# Reading a Nanobody Interface, Substitution by Substitution

The target, an SMP-30/gluconolactonase/LRE-like region domain-containing protein from Hortaea werneckii: MLFRLDPDGSLHRIKEQITIPNGISWTLDNQSVYFTNSPTQKIMQYPYDLSTGTIGWEHGETFFQCPYEGGFPDGHAQDEEGCFWIALFGTGKVVRVNPQGEIIAEIEFPTRCVTCPGFVGTELFVTSAAEEEPEHYPWSTKCQGGLYRIDVGVRGAPLNRYRNQSGA

The starting nanobody: QVQLVETGGGLVQPGGSLRLSCTASGFTSDIRYLTWYRQAPGKQRELVAVINTIRNTTNYTDSVRGRFTISRDNTKNMVYLQMNSLKPEDTAVYYCNVYGSDSWGQGTQVTVSS

Predicted complex (target, then binder):
Amino acid sequence: MLFRLDPDGSLHRIKEQITIPNGISWTLDNQSVYFTNSPTQKIMQYPYDLSTGTIGWEHGETFFQCPYEGGFPDGHAQDEEGCFWIALFGTGKVVRVNPQGEIIAEIEFPTRCVTCPGFVGTELFVTSAAEEEPEHYPWSTKCQGGLYRIDVGVRGAPLNRYRNQSGA
Amino acid sequence: QVQLVETGGGLVQPGGSLRLSCTASGFTSDIRYLTWYRQAPGKQRELVAVINTIRNTTNYTDSVRGRFTISRDNTKNMVYLQMNSLKPEDTAVYYCNVYGSDSWGQGTQVTVSS
């Protein structure tokens, strides 16, 4: 189920039947919204109407299909060029995906269970979780749960901040 | 200034075809979704077709899928709707727009009369 909380504190039910969403994000211009559906190995893309806060559910398309068996899209971050950096949980890879949905770069990590990338300037920080199959992948346990830092040479996209009437 | 100009409507018999054209200009940001809507008398305006300008992918409401085709001319910022196998229930004023815009043109009337 998807909800929207408005700045006046009101809560709105937007969509009731969403299959296991693992994340939601928007393009900087707010014209597209992306839903990560980890079990299906997909990120879906929908048109978005900022003026009404509505998602064009009937006009969705697959933005990204993970090409690796056993890999599941987890967290992602956008860079200033509109590309997506997507952690592929279970593969030890973070991929850079252009607005067309094509992989244009990848980074390999010494652990399989990468979870979420985030930017500080041009540096990409990547979190990881404990290895779920340590007997099958003993090499993946040596640095598991670590936070990794890599200068990727492109800045992260600006972040939105929530504001309320009480504060800074 | 936002401008939306629709042309190509007319009177056609059931089973016939029409090609609608539209210019969408004056928007302050790059356009990701070009759209066609229609509004029949006494009904709400409905989205009929959308094209993603980045991916060149298209989508349609179920009632027109397989009969209508949205397309665009990248060099002229024109959007088109090819309507084949027209039915009386397709009778409406057709509007182009950018998804999420509340600015509307005059539209173009399509009438399918048996």

The site spans strands and loops of the target. At the outset, the binder's CDR1 meets the target around Gln31, Ser32 and Gln45. CDR2 runs past target His59 and Glu61 toward Pro99 and Gln100, while CDR3 lies against target Pro47, Tyr48 and Asp49. Numbering is sequential along each chain, with no antibody scheme applied.

Every structure and outcome here is a model's prediction, not an experimental result. Each variant is made from the baseline, the best design so far, and compared with it. Substitutions always refer to the binder.

## 1. N59T

Problem: Is this binder improved by N59T, in CDR2?

Solution: It appears so in the prediction, and N59T enters the baseline. Asn59 rests against target His59 and hydrogen-bonds to the backbone of target Glu58. Threonine keeps the histidine contact and hydrogen-bonds to that residue instead. In the binder's framework, Leu47 gains a backbone hydrogen bond to His59 and Thr61 meets Glu58, although binder Arg32 loses some packing with target Asp29. A compact hydroxyl-bearing side chain probably suits the histidine.

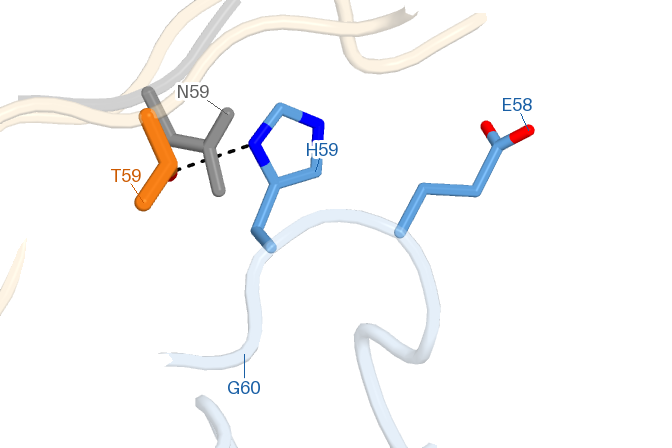
N59T beside target Glu58, His59 and Gly60, with the old side chain gray, the new one orange and target residues blue. Each close-up shows one of several predicted models, with close polar atoms joined by dashes; the discussion ignores those that don't recur across predictions.

## 2. R32S and Y33I

Problem: Are R32S and Y33I, together in CDR1, expected to enhance or reduce affinity?

Solution: They are expected to reduce it greatly. Arg32 forms a salt bridge with target Asp29 and touches target Thr27 and Gln31. Tyr33 hydrogen-bonds to target Ser32 and Gln45 and leans on target Pro47. Serine lacks the charge and isoleucine the hydroxyl and ring, but the variant has no reliable pose, and the two effects cannot be separated.

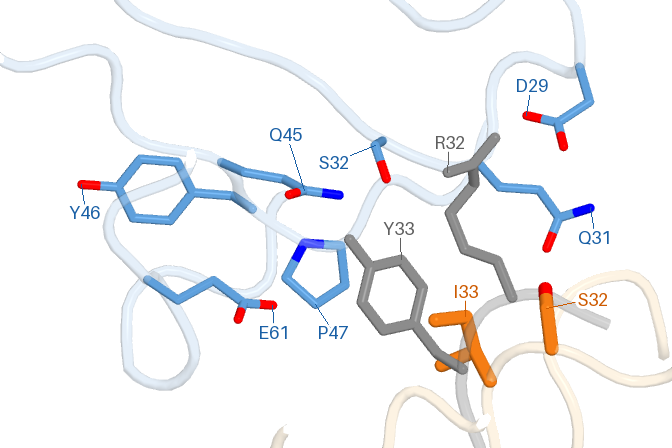
R32S and Y33I, laid onto the baseline's pose, near target Asp29, Gln31, Ser32 and Gln45.

## 3. N52T

Problem: What consequence does N52T, in CDR2, have for binding?

Solution: Predicted binding becomes much weaker. Threonine retains the asparagine's hydrogen bond to target Glu61 and adds packing there. Nearby, binder Tyr33 loses its bond to target Gln45 while binder Arg55 gains one, and other contacts shift. A branched side chain may unsettle its neighbours, but the contacts do not clearly explain so large a loss.

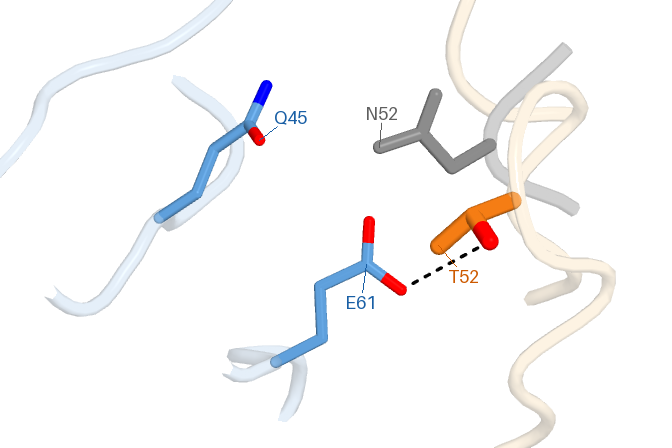
N52T with target Gln45 and Glu61.

## 4. Y99H

Problem: Does the CDR3 variant Y99H bind more tightly or more loosely than the baseline?

Solution: Far more loosely, by prediction. Tyr99 covers target Pro47, Tyr48 and Asp49 and hydrogen-bonds to the backbone of target Thr54 and Gly56. With histidine, the model cannot place the binder with confidence. The smaller, more polar ring presumably covers this patch poorly.

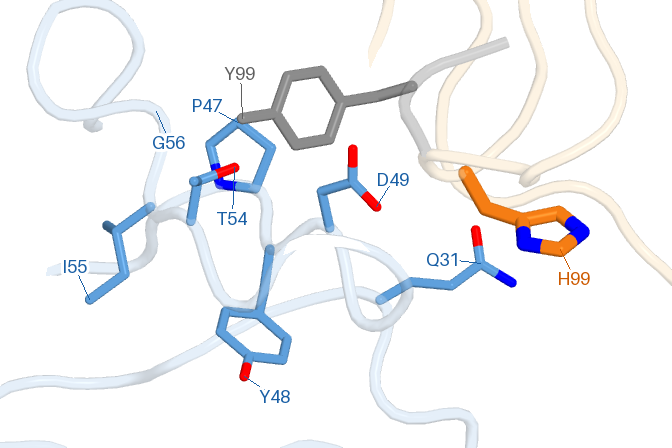
Y99H near target Pro47, Tyr48, Asp49, Thr54 and Gly56.

## 5. Y33I and I54M

Problem: Is the binder improved by Y33I in CDR1 with I54M in CDR2?

Solution: It appears not; predicted binding worsens sharply, and no dependable pose emerges. Isoleucine cannot make Tyr33's hydrogen bonds, and flexible methionine replaces the branched Ile54 that sits against target Pro99 and Gln100. Y33I is shared with variant 2, which casts suspicion on it without isolating it.

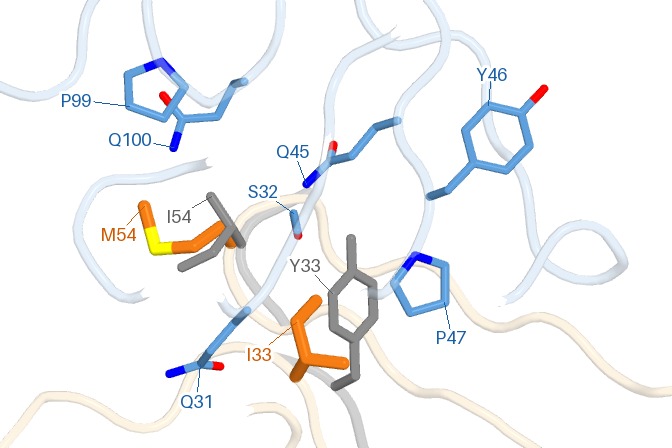
Y33I and I54M with target Ser32, Gln45, Pro47, Pro99 and Gln100.

## 6. N52K and T59I

Problem: Should the CDR2 pair N52K and T59I be expected to enhance or reduce affinity?

Solution: A large reduction is expected, and the binder's placement becomes uncertain. Asn52 and Thr59 hydrogen-bond to target Glu61 and His59, respectively. Lysine complements glutamate in charge but may be too long here, while isoleucine lacks threonine's hydroxyl. Either or both could be responsible.

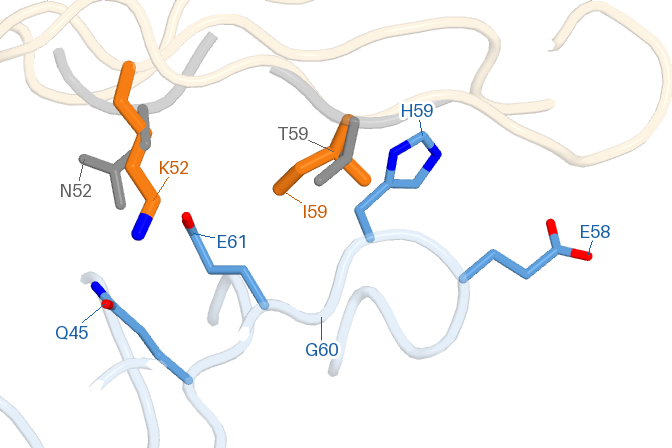
N52K and T59I, laid onto the baseline's pose, near target His59 and Glu61.

## 7. T57I

Problem: What does T57I, in CDR2, do to binding?

Solution: Predicted binding is essentially unchanged, so the baseline keeps Thr57. Its hydrogen bond to target Glu61 gives way to packing by isoleucine. That bond seems dispensable, perhaps because binder Asn52 and Arg55 also engage the glutamate. Binder Leu47's hydrogen bond and Thr61's contact vanish too, while binder Arg32 and Arg55 gain packing.

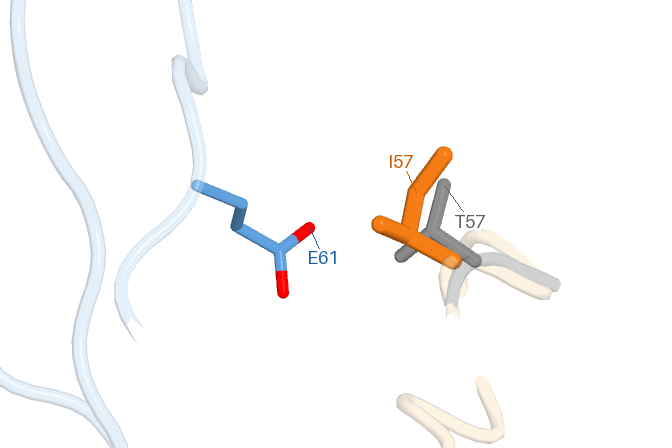
T57I beside target Glu61.

## 8. I31Y and T59N

Problem: With I31Y in CDR1 and T59N in CDR2, is the target held more tightly or more loosely?

Solution: More loosely, the model predicts. Binder position 31 only grazes target Gln31 with either side chain. Asn59 still touches target His59 but hydrogen-bonds to the backbone of target Gly60 instead, and binder Thr61 leaves target Glu58. Since T59N reverses an earlier gain, it is the likelier cause, though I31Y may contribute.

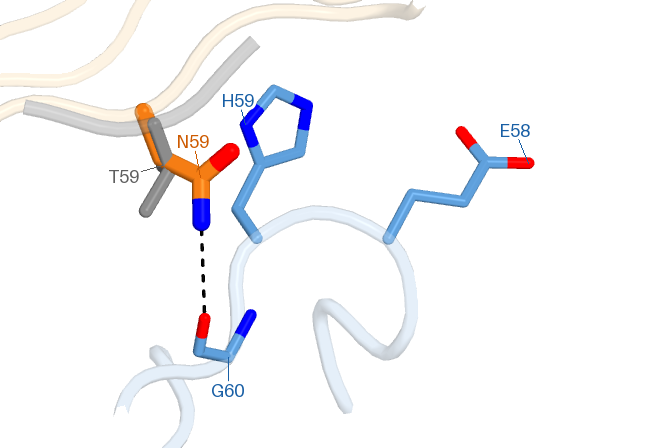
T59N with target Glu58, His59 and Gly60.

## 9. Y99R

Problem: Does Y99R, in CDR3, improve the binder?

Solution: It appears not; predicted binding is far worse, with no trustworthy pose. Arginine could in principle pair with target Asp49, but it gives up the ring that lies across target Pro47 and Tyr48. Together with Y99H, this suggests that the patch prefers a broad, largely nonpolar face.

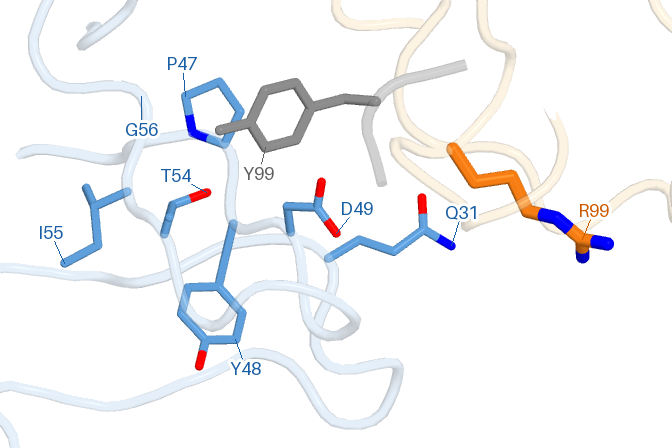
Y99R near target Pro47, Tyr48 and Asp49.

## 10. Y33R

Problem: Is Y33R, in CDR1, expected to be affinity-enhancing or affinity-reducing?

Solution: It is expected to be reducing. Yet arginine keeps tyrosine's hydrogen bonds to target Ser32 and Gln45 and its contact with target Pro47. It even adds a bond to the backbone of target Gln31, while binder Asn52 gains one to Gln45. The contacts do not explain the loss; a rigid ring may simply fit better than a flexible, charged chain.

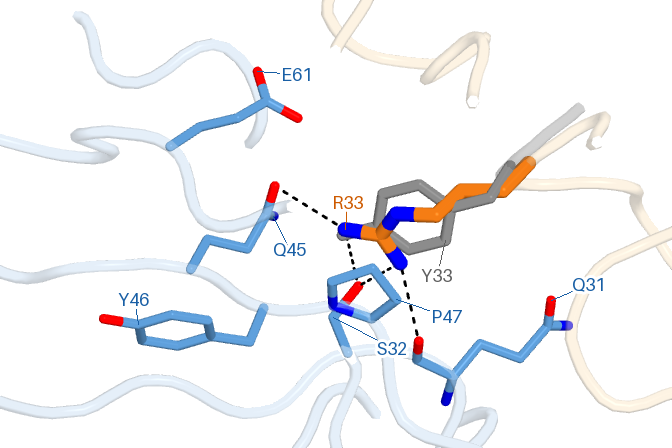
Y33R among target Gln31, Ser32, Gln45 and Pro47.

## 11. V50Q and G100H

Problem: What follows for binding from V50Q in CDR2 with G100H in CDR3?

Solution: It becomes much weaker in the prediction. Val50 touches target His59, and glutamine extends that contact to target Pro47. Binder His100, like the glycine, only brushes target Asp49 and Ser51, now also Tyr48. Binder Thr61 trades packing for a hydrogen bond with target Glu58. Nothing here clearly accounts for the drop or assigns it to one substitution.

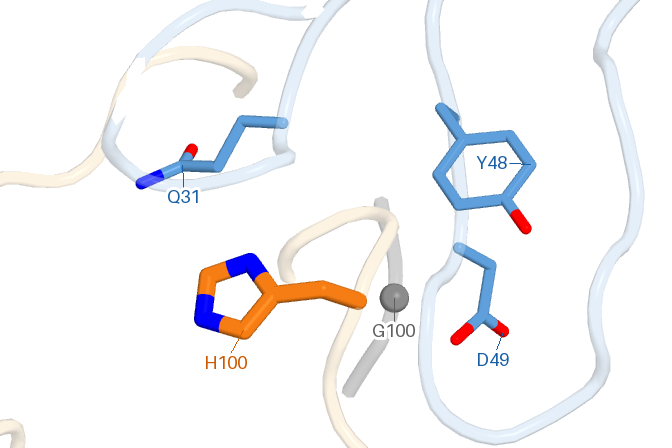
G100H near target Gln31, Tyr48 and Asp49.

## 12. R32T and Y99F

Problem: Does a variant with R32T in CDR1 and Y99F in CDR3 bind more tightly or more loosely?

Solution: More tightly, by prediction, and both substitutions join the baseline. Thr32 gives up arginine's salt bridge with target Asp29 and its contact with target Thr27, but keeps the backbone bond to target Gln31 and adds another hydrogen bond there. Phe99 loses tyrosine's bonds to the target backbone, yet still covers target Pro47, Tyr48 and Asp49 and now rests on target Gly56. The ring seems to matter more than its hydroxyl, though neither substitution can be credited alone.

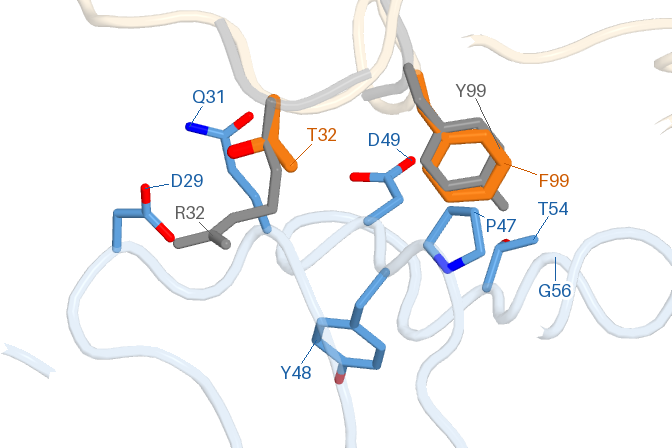
R32T and Y99F with target Asp29, Gln31, Pro47, Tyr48, Asp49 and Gly56.

## 13. I54Y and R55I

Problem: Is the binder improved by I54Y and R55I, both in CDR2?

Solution: It appears not; predicted binding falls steeply and no convincing pose is found. Ile54 sits against target Pro99. Arg55 forms a salt bridge with target Glu61 and hydrogen-bonds to the backbone of target Thr62, Phe63 and Gln100. Isoleucine's side chain can make none of these bonds, a plausible cause, although the bulky tyrosine may also interfere.

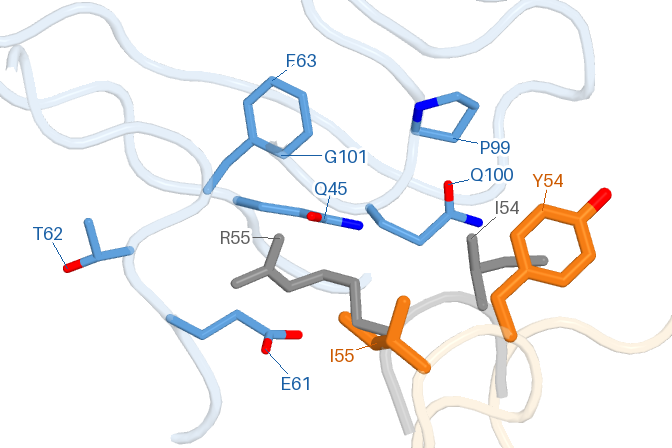
I54Y and R55I, laid onto the baseline's pose, near target Glu61, Thr62, Phe63, Pro99 and Gln100.

## 14. Y33F and T59N

Problem: Would Y33F in CDR1 with T59N in CDR2 be expected to raise or lower affinity?

Solution: It is expected to lower it greatly. Phe33 lies against target Ser32, Gln45, Tyr46 and Pro47 but loses both of tyrosine's hydrogen bonds. Asn59 trades the bond to target His59 for one to the backbone of target Glu58. The drop exceeds that of variant 8, which also carries T59N, hinting that Tyr33's hydroxyl matters, though the baselines and partner substitutions differ.

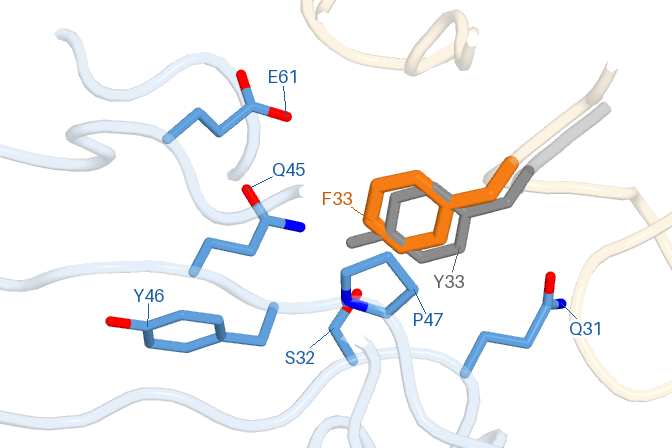
Y33F beside target Ser32, Gln45, Tyr46 and Pro47.

## 15. V50Q

Problem: What consequence does V50Q have on its own?

Solution: Predicted binding becomes much weaker. Glutamine keeps valine's contact with target His59 and adds hydrogen bonds to it, while binder Leu47 loses its own bond to His59 and binder Thr61 leaves target Glu58. Those losses are tolerated in variant 7, so they are an incomplete explanation. Position 50 may need a small nonpolar side chain, which would also fit variant 11.

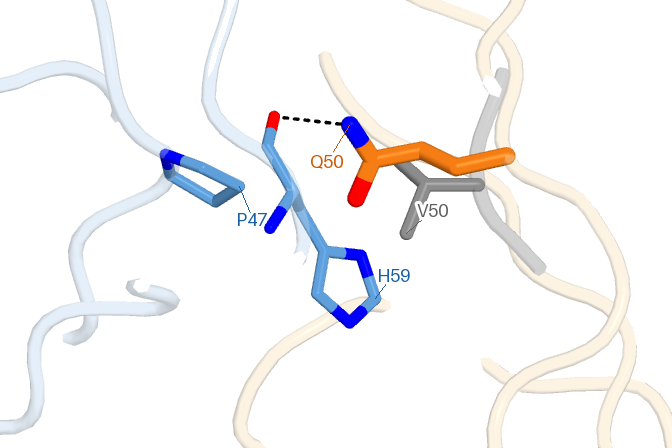
V50Q with target Pro47 and His59.

## 16. R55S

Problem: Does the CDR2 variant R55S bind more tightly or more loosely than the baseline?

Solution: Much more loosely, according to the model. Serine hydrogen-bonds to target Glu61, but the salt bridge, the packing against target Gln100 and the bonds to the backbone of target Thr62, Phe63 and Gln100 all disappear. Arginine's reach and charged, hydrogen-donating tip seem necessary to connect these parts of the target.

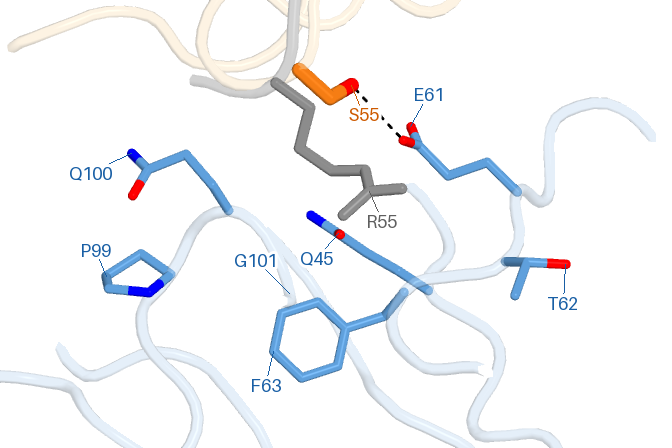
R55S near target Glu61, Thr62, Phe63 and Gln100.

## The final design and what this target wants

Variant 12 is the best overall. It carries R32T, N59T and Y99F, has a confidently modelled interface, and is predicted to bind far better than the starting nanobody.

Its sequence: QVQLVETGGGLVQPGGSLRLSCTASGFTSDITYLTWYRQAPGKQRELVAVINTIRNTTTYTDSVRGRFTISRDNTKNMVYLQMNSLKPEDTAVYYCNVFGSDSWGQGTQVTVSS

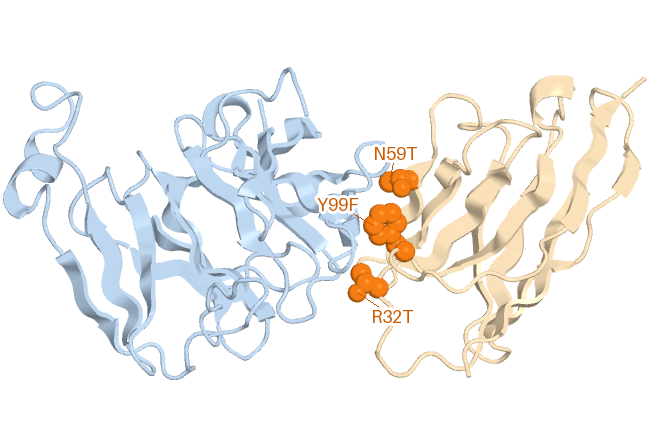
The final complex, with the target pale blue, the binder pale orange and the side chains that differ from the start as orange spheres.

In CDR2, the predictions favor arginine at 55 to link target Glu61 with nearby backbone, and asparagine at 52 beside the same glutamate. Around target His59 they favor a small nonpolar valine at binder position 50 and threonine at 59. Position 57 accepts threonine or isoleucine.

In CDR1, they favor tyrosine at 33, offering a ring to target Pro47 and a hydroxyl to target Ser32 and Gln45. In CDR3, position 99 wants an uncharged, six-membered aromatic ring over target Pro47, Tyr48 and Asp49. Phenylalanine there does best, in combination with binder Thr32 against target Gln31.

The predictions argue against shortening Arg55, replacing Tyr33 or Asn52, and placing glutamine at 50 or histidine or arginine at 99. Extra hydrogen bonds do not make up for losing a side chain that fits.